Client: A phenylalanine sits among lysines and glutamates on the helical surface I want to bind. The target is the ribosome-associated translation inhibitor RaiA from Porphyromonas, and the binder is an antibody Fv.

Target sequence: MKTRVQAVNFEISQQLIDFVEKRVGKLERFYADIINADVALTVDKKEQAMNKRARITLAIKGPDLFSEKLADTFEEAVVEACEALEKQLEKHKERK

Starting design: VH: EVQLVESGGGLVKPGGSLRLSCAASGFTFSNYIMHWVRQTPEKRLEWVATIKPDGSETYFPDSVKGRFTISRDNAKNSLYLQMNSLRAEDTAVYYCARNAPGLDGSDSYEIGVWGQGTTVTVSS VL: DIVMTQTPLSLSVTPGQPASISCKSSQRRVRSKGVIVLNWYLQKPGQSPQLLIYYTDNRASGVPDRFSGSGSGTDFTLKISRVEAEDVGVYYCMQRVKHTFTFGGGTKVEIK

Structure prediction before any mutation:
């Protein structure tokens, strides 16, 4: 699965990119036919708690799946977003 | 090279107080979340305190809340732990710690780099 | 209160053989309190603890690839594919939920 990571308004490290790609890649365990994943990471207003935003879009057969989460860290936001997508993938999944 | 050097440990009677210090070098101290973690004589590790880079927020477990205070002086690259109303169960090696390196572009609470420790003994 | 239970309490391993350490959290999923983060530390004899693994399966910088982590929910495992003499020490898991950190009791690893 191809994963694209975009840092909207900050300079992203390779270590965070690697973390995101690894965590998002685990979604294939829930649904093998994911076409690709687009991850957008944004820092909201500096003075706000939980100002790290992760938006993840999964391209699948049919409508895209989407999750958006806010957390104190990008790692937490990505993990929460992935957990929400895991639930959506299980609902989408049908035996064939 | 990142270095964290703790000092201020010693022998103190129950009910007493001690102030621990941690001198930091080799990194931009003011950018990092800092922690105190202790290791008991039984070798258990226990988290003691966390402070945000600007000192705006601090966090403690219930076991020390109200007795311990964490602070930092970013101009001096120094972290402090004020320990009051000490009890025998506070006997431990106290480590200064910094959040994990290499998660650039985001804050991290993960305890990553540890100092050498300073020993506190609370005994009659 | 959260308890992190490690098993076994100690291991004696022939050099070159694998080792596996389990860590279990008592935390219940009654309602979401945030992400459960699981890290692993090694304390070599006479040294301070050092971070090995963060967020379940991410190796810290400089950690050899013979160390691997896995798990989910409340059950986590650290594996060493081929134990070396330098791997002796006490291994601790640590769970973080928001700003609360809880260490396991430790697992001592020795060479036979």
């Amino acid at each position: 699965m191809k994963t694209r990571v975009q840092a909207v308004n900050f300079e992203i490290s390779q270590q965070l990119i690697d973390f995101v790609e690894k965590r998002v890649g685990k979604l294939e365990r829930f649904y093998a036919d994911i076409i690709n994943a687009d991850v957008a990471l944004t820092v909201d207003k500096k003075e706000q708690a939980m100002n790290k935003r992760a938006r993840i879009t999964l391209a699948i057969k049919g409508p895209d799946l989407f999750s958006e989460k806010l957390a104190d860290t990008f790692e937490e936001a990505v993990v929460e977003a992935c957990e929400a997508l895991e639930k959506q993938l299980e609902k989408h999944k049908e035996r064939k | 090279e990142v270095q964290l050097v703790e000092s201020g440990g010693g022998l103190v009677k129950p009910g007493g107080s001690l102030r621990l210090s941690c001198a930091a070098s080799g990194f931009t101290f003011s950018n990092y979340i800092m922690h105190w973690v202790r290791q008991t004589p039984e070798k258990r590790l226990e988290w003691v305190a966390t402070i945000k880079p600007d000192g705006s927020e601090t966090y403690f477990p219930d076991s020390v809340k109200g007795r311990f205070t964490i602070s930092r002086d970013n101009a001096k690259n120094s972290l402090y732990l004020q320990m009051n109303s000490l009890r025998a169960e506070d006997t431990a090696v106290y480590y200064c710690a910094r959040n994990a390196p290499g998660l650039d572009g985001s804050d991290s609470y993960e305890i990553g780099v540890w100092g050498q420790g300073t020993t506190v003994t609370v005994s009659s | 209160d959260i308890v992190m239970t490690q098993t076994p309490l100690s291991l004696s391993v022939t050099p070159g053989q694998p080792a596996s350490i389990s860590c279990k959290s008592s935390q219940r999923r009654v309602r979401s309190k945030g992400v459960i983060v699981l890290n692993w530390y090694l304390q070599k004899p006479g040294q301070s603890p050092q971070l090995l693994i963060y967020y379940t399966d991410n190796r810290a910088s400089g950690v050899p690839d013979r160390f691997s982590g896995s798990g989910s929910g409340t059950d986590f495992t650290l594996k060493i594919s081929r134990v070396e003499a330098e791997d002796v020490g006490v291994y601790y898991c640590m769970q973080r939920v928001k700003h609360t950190f809880t260490f396991g009791g430790g697992t001592k690893v020795e060479i036979k």

Consultant: The structures and effects on binding that I describe are computed, so treat them as plausible estimates rather than measurements. H: and L: mark the binder's heavy and light chains, each numbered sequentially, and residues without a prefix belong to the target. Each round is compared with the working design, the best one so far.

Client: The opening replacement is L:T56→D in CDR-L2. The threonine has no stable contact with the target.

Consultant: It is expected to hurt, so the starting sequence remains the working design. The aspartate finds no lasting partner either, and the contacts don't explain the loss.

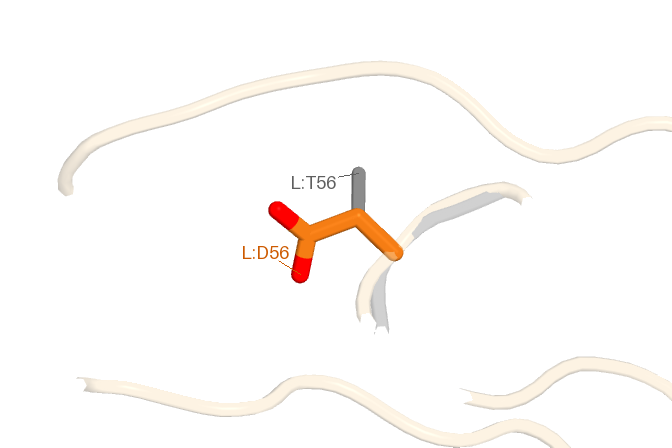
Close-up of L:T56→D, with the old side chain gray and the new one orange; target residues, blue in close-ups, are too distant to appear here. Dashes in these pictures mark polar contacts in a single prediction; only those that persist from model to model count as bonds in the text.

Client: What about H:P101→Y in CDR-H3? That proline also lacks a consistent target contact.

Consultant: The variant is a far poorer predicted binder, with no reliable placement on the target. Proline restricts the backbone, so it may shape the loop, or there may be no room for a tyrosine ring.

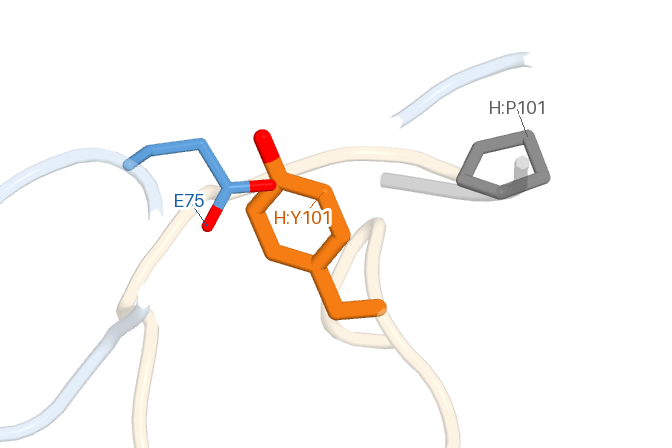
H:P101→Y beside target E75, with the variant overlaid on the working design's pose.

Client: In CDR-L1, L:V35 rests against E76, V79 and E80. How does L:V35→M fare?

Consultant: It is expected to hurt badly, and the binding arrangement becomes uncertain. Methionine is still hydrophobic, but it is longer and more flexible, and may not fit where the compact valine meets the helix.

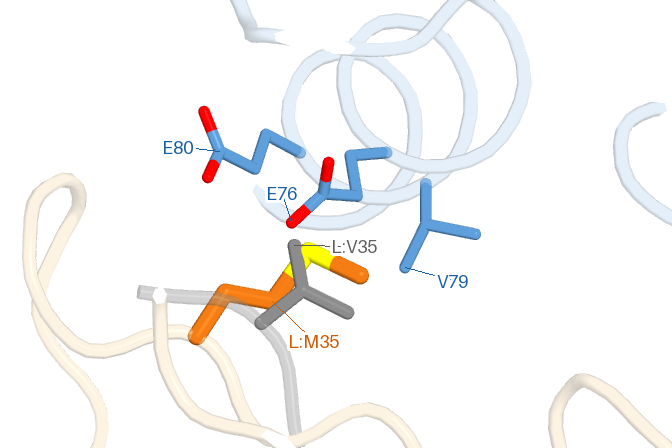
L:V35→M with target E76, V79 and E80.

Client: Its neighbour L:G34 only grazes E80. What does L:G34→R do?

Consultant: Predicted binding is much poorer, and no dependable complex emerges. Arginine looks well matched to this acidic patch, but the loop may need glycine's small size or the backbone angles it allows.

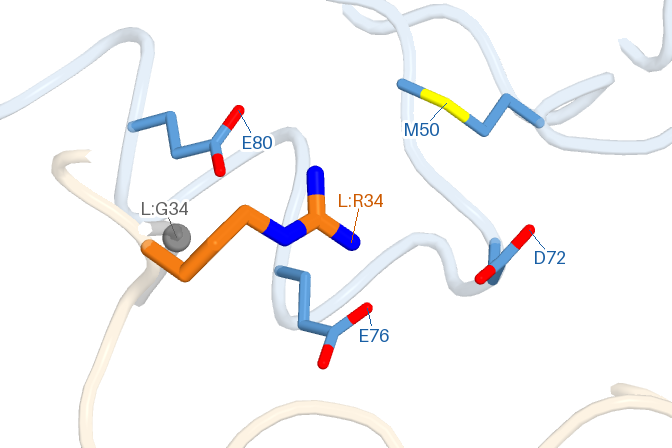
L:G34→R with target M50, D72, E76 and E80.

Client: L:Y55 in CDR-L2 lies against F19, E75 and V79. What happens with L:Y55→K?

Consultant: That gives a far poorer predicted binder, whose position on the target is unclear. Lysine could in principle pair with E75, but it probably cannot replace the broad ring surface that meets F19 and V79.

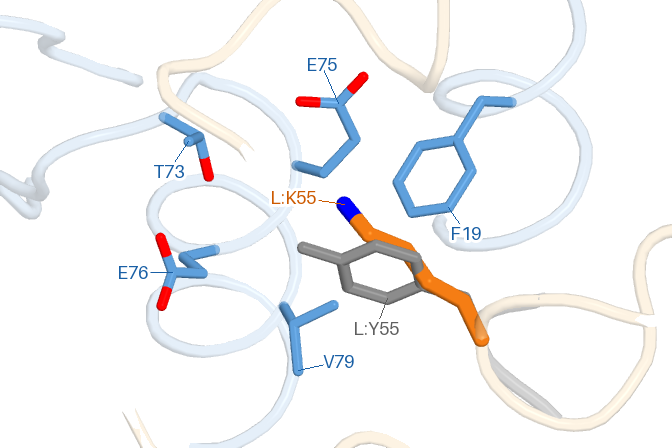
L:Y55→K superimposed on the working design's pose, with target F19, T73, E75, E76 and V79.

Client: In the same loop, L:D57 forms salt bridges with K22 and K26, plus a backbone hydrogen bond with K22. What about L:D57→A?

Consultant: It is expected to hurt greatly. No trustworthy pose remains, plausibly because alanine leaves both target lysines without their acidic partner.

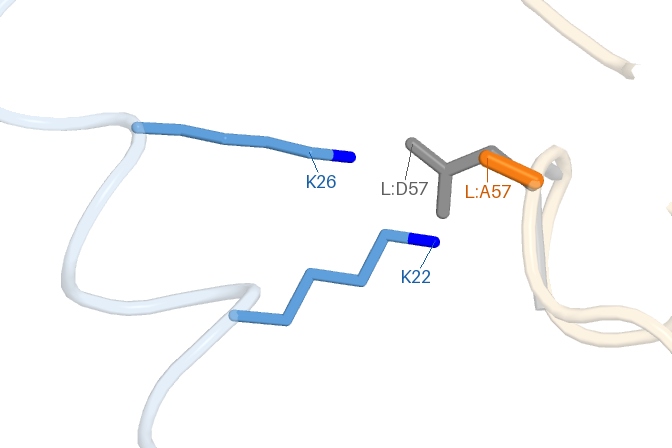
L:D57→A overlaid on the working design's pose, with target K22 and K26.

Client: Suppose the valine touching E76, V79 and E80 turns polar, with L:V35→N?

Consultant: The result is a much poorer predicted binder, with no well-defined placement. Asparagine is close to valine in size, so excess length cannot be the whole story here. Its amide is probably a poor match for V79 and the carbon stems of the glutamates.

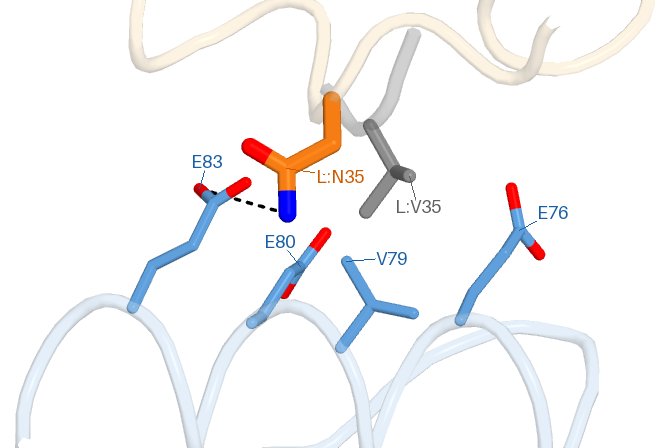
L:V35→N with target E76, V79, E80 and E83.

Client: L:Y55→T puts a smaller hydroxyl-bearing residue where the tyrosine meets F19, E75 and V79. How does it compare?

Consultant: This is also expected to hurt severely, and the pose is unresolved. Since neither lysine nor threonine can stand in, the aromatic ring is likely what matters.

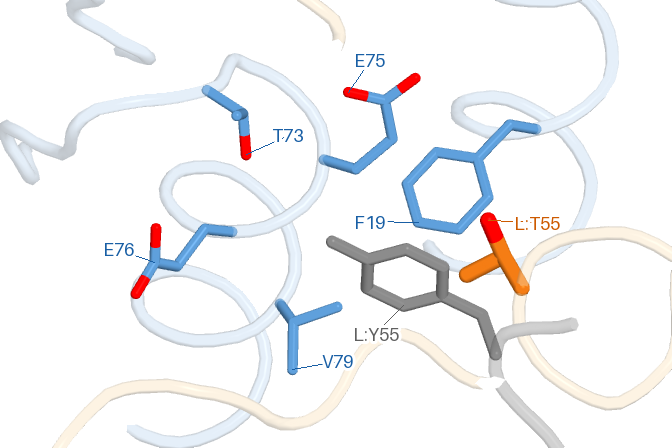
L:Y55→T with target F19, T73, E75, E76 and V79.

Client: L:N58, also in CDR-L2, leans on F19. What is the outlook for L:N58→R?

Consultant: It is a far poorer predicted binder, and its contacts cannot be assigned reliably. Arginine can stack on aromatic rings, but it may be too large for this spot beside F19.

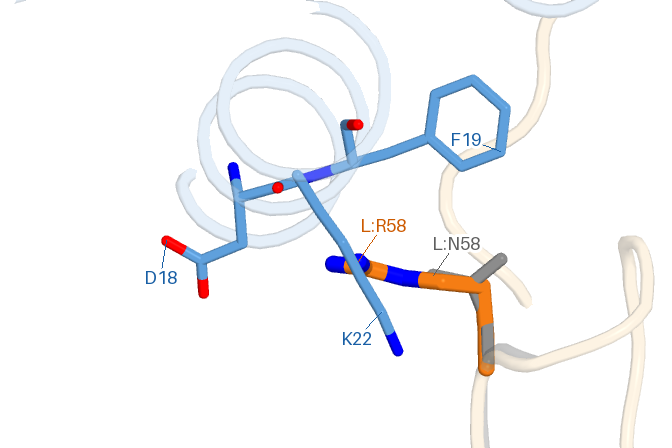
L:N58→R placed on the working design's pose, with target D18, F19 and K22.

Client: In CDR-H3, H:G102 lightly brushes S13 and Q15. What comes of H:G102→D?

Consultant: It is expected to hurt a great deal, leaving no convincing complex. An added charged side chain may crowd the loop's approach to the target or disfavor a turn that glycine permits.

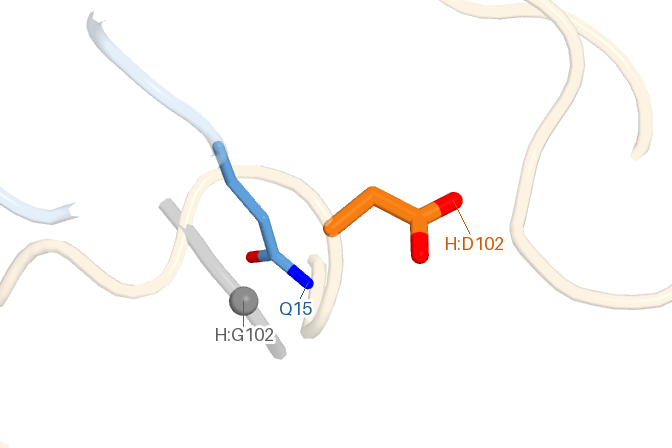
H:G102→D with target Q15.

Client: L:R96 in CDR-L3 makes a salt bridge with E76. And L:R96→F?

Consultant: That makes a much poorer predicted binder, with an uncertain orientation. Phenylalanine keeps the bulk but cannot pair with glutamate, which suggests that the positive charge matters.

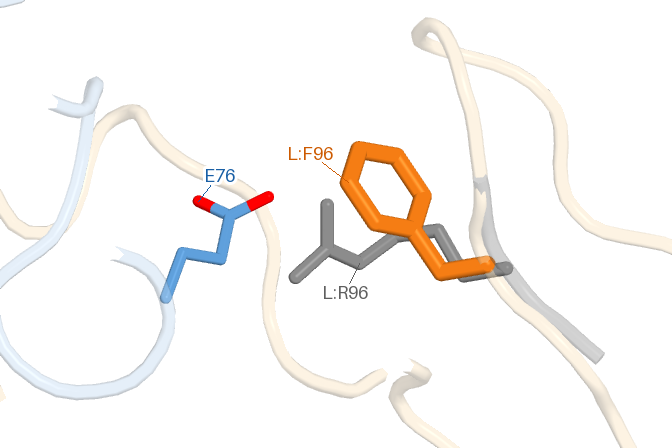
L:R96→F overlaid on the working design's pose, with target E76.

Client: L:N58→W puts an aromatic residue where the asparagine touches F19. What follows?

Consultant: It is expected to hurt heavily, and no credible pose shows the rings stacking. Tryptophan and arginine differ chemically but are both much larger than asparagine, so limited space is a reasonable explanation for both.

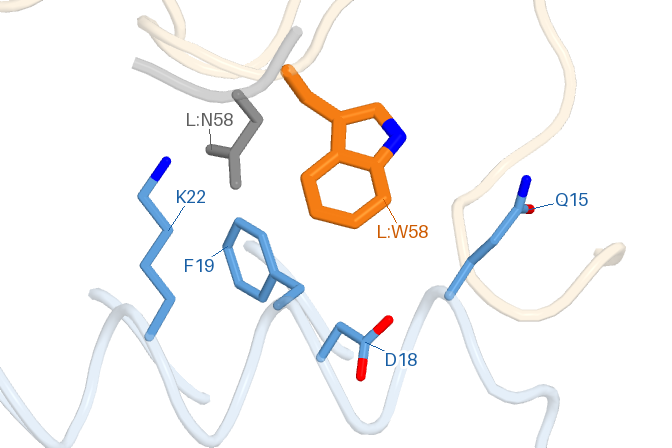
L:N58→W with target Q15, D18, F19 and K22.

Client: How about L:D57→S, at the aspartate that pairs with K22 and K26?

Consultant: Predicted binding is far poorer, without a settled arrangement. Serine can form hydrogen bonds but, like alanine, carries no charge. Polarity alone appears insufficient for these lysines.

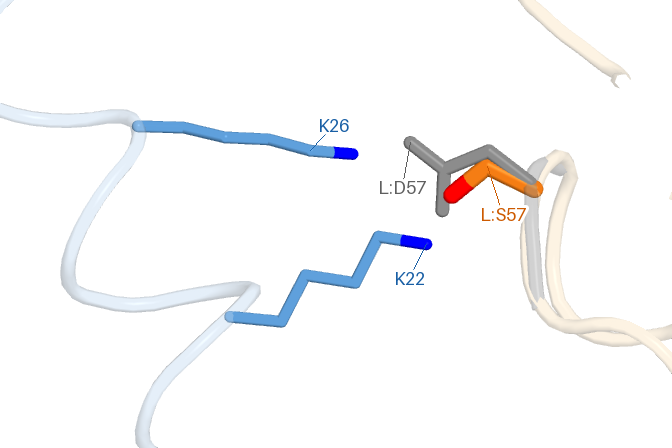
L:D57→S superimposed on the working design's pose, with target K22 and K26.

Client: L:V35→K brings a positive charge to the position against E76, V79 and E80. What is the effect?

Consultant: It is expected to hurt sharply, and the binder cannot be placed with confidence despite the nearby acids. Methionine, asparagine and lysine together suggest that this position needs to be both compact and nonpolar. The working design is still the starting one.

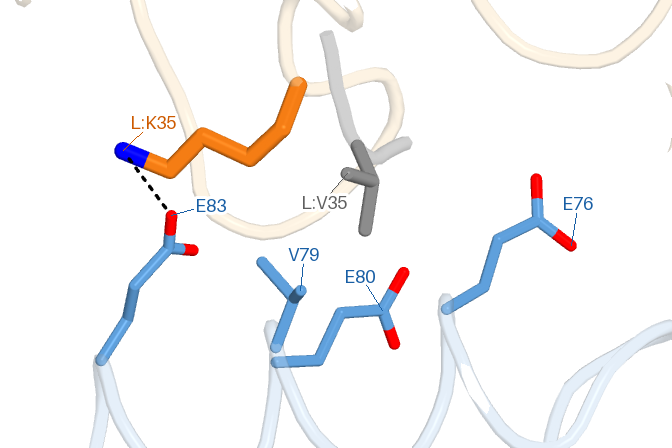
L:V35→K with target E76, V79, E80 and E83.

Client: H:N99 in CDR-H3 has no persistent contact with the target. What does H:N99→G give?

Consultant: A better predicted binder, which becomes the working design. The glycine makes no stable contact itself, but the binder shifts on the target. H:L103 gains a backbone hydrogen bond with S13 and settles against L16 and F19. Meanwhile, H:D107 loses its salt bridge with K52, and H:Y109 its packing against T73. Glycine may free the loop to bring the leucine onto the hydrophobic patch, a gain that apparently outweighs those losses.

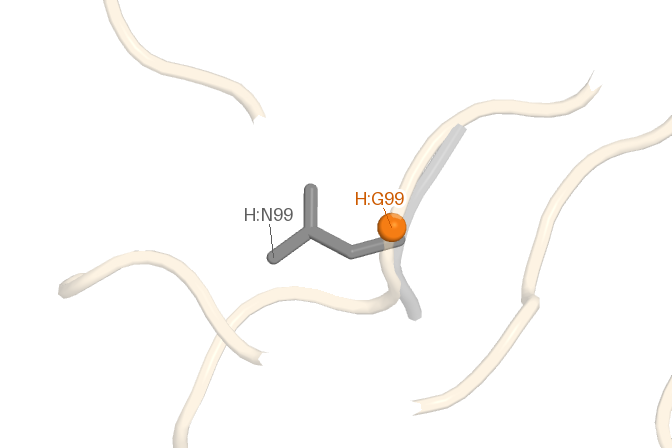
H:N99→G with the previous binder overlaid on the new pose and no target residue near enough to draw.

Client: In this working design, H:D107 only skims D72 and T73. How does H:D107→P turn out?

Consultant: It is expected to help, and it is carried forward. Proline touches the same two residues just as lightly, so its contacts don't account for the gain. It may stabilize the loop's shape, or it may help by removing a negative charge near D72 now that the K52 bridge is gone.

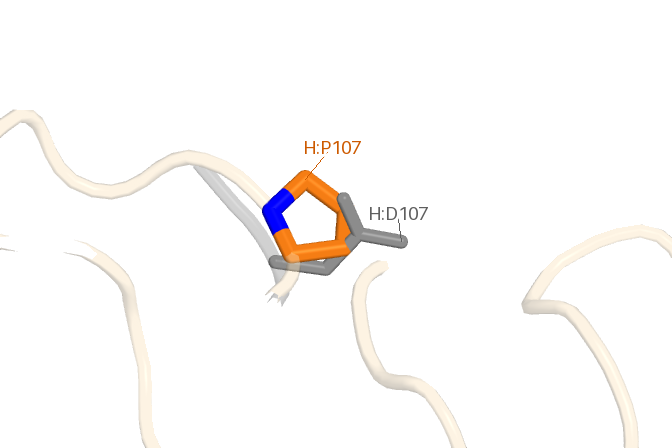
H:D107→P, with no target residue close enough to show.

Client: H:I33 in CDR-H1 has no regular contact with the target. What about H:I33→V?

Consultant: Predicted binding is essentially unchanged, so the working design keeps isoleucine. Valine makes no lasting contact either, and trimming one carbon here presumably disturbs little.

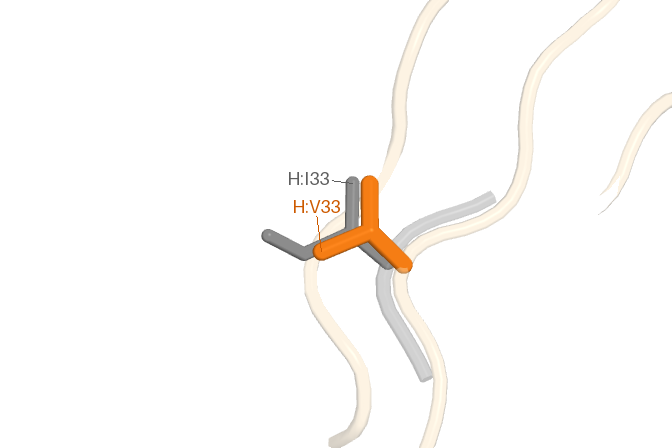
H:I33→V, with no target residue within drawing range.

Client: Which design comes out best overall?

Consultant: The one carrying H:N99→G/H:D107→P. It is a far better predicted binder than the start, and its interface is modelled with confidence.

Final design: VH: EVQLVESGGGLVKPGGSLRLSCAASGFTFSNYIMHWVRQTPEKRLEWVATIKPDGSETYFPDSVKGRFTISRDNAKNSLYLQMNSLRAEDTAVYYCARGAPGLDGSPSYEIGVWGQGTTVTVSS VL: DIVMTQTPLSLSVTPGQPASISCKSSQRRVRSKGVIVLNWYLQKPGQSPQLLIYYTDNRASGVPDRFSGSGSGTDFTLKISRVEAEDVGVYYCMQRVKHTFTFGGGTKVEIK

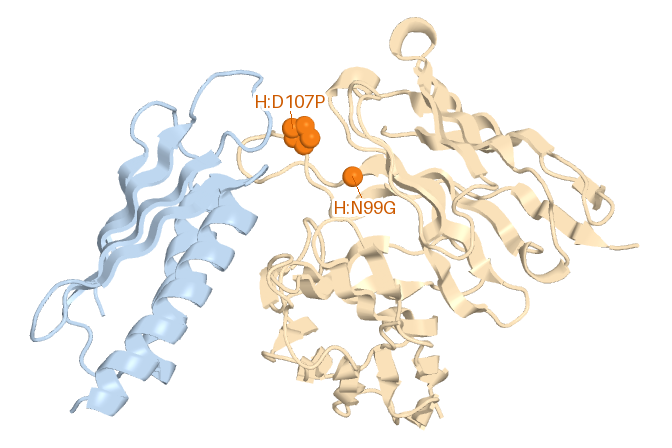
The whole final complex, with the target pale blue, the binder pale orange and the replacements H:N99→G/H:D107→P as orange spheres.

Client: So what does this target want from a binder?

Consultant: The predictions favor covering F19 and the nearby nonpolar surface, with matching charges alongside. F19 is met by H:L103, L:Y55, L:N58 and the framework residue L:Y54. H:L103 also lies against Q15, L16 and E75 and has backbone hydrogen bonds with S13 and E75, while H:D104 rests on F74. No round replaces H:L103, H:D104 or L:Y54, so their roles are inferred from the modelled contacts.

On the light chain, the predictions favor an aromatic ring at L:Y55, a modestly sized side chain at L:N58, and a compact hydrophobic one at L:V35, facing V79 and the surrounding glutamates. They also favor an acid at L:D57 for K22 and K26, and a positive charge at L:R96 for E76. They disfavor removing those charges, adding bulk or charge at L:G34 or H:G102, and putting a large ring in place of H:P101. A nearby opposite charge or aromatic partner is not enough to justify a replacement. Both predicted gains come from CDR-H3 positions with little direct contact at the time, so the favored approach keeps the light-chain contacts intact and uses H:G99 and H:P107 in the loop that carries H:L103 to the target.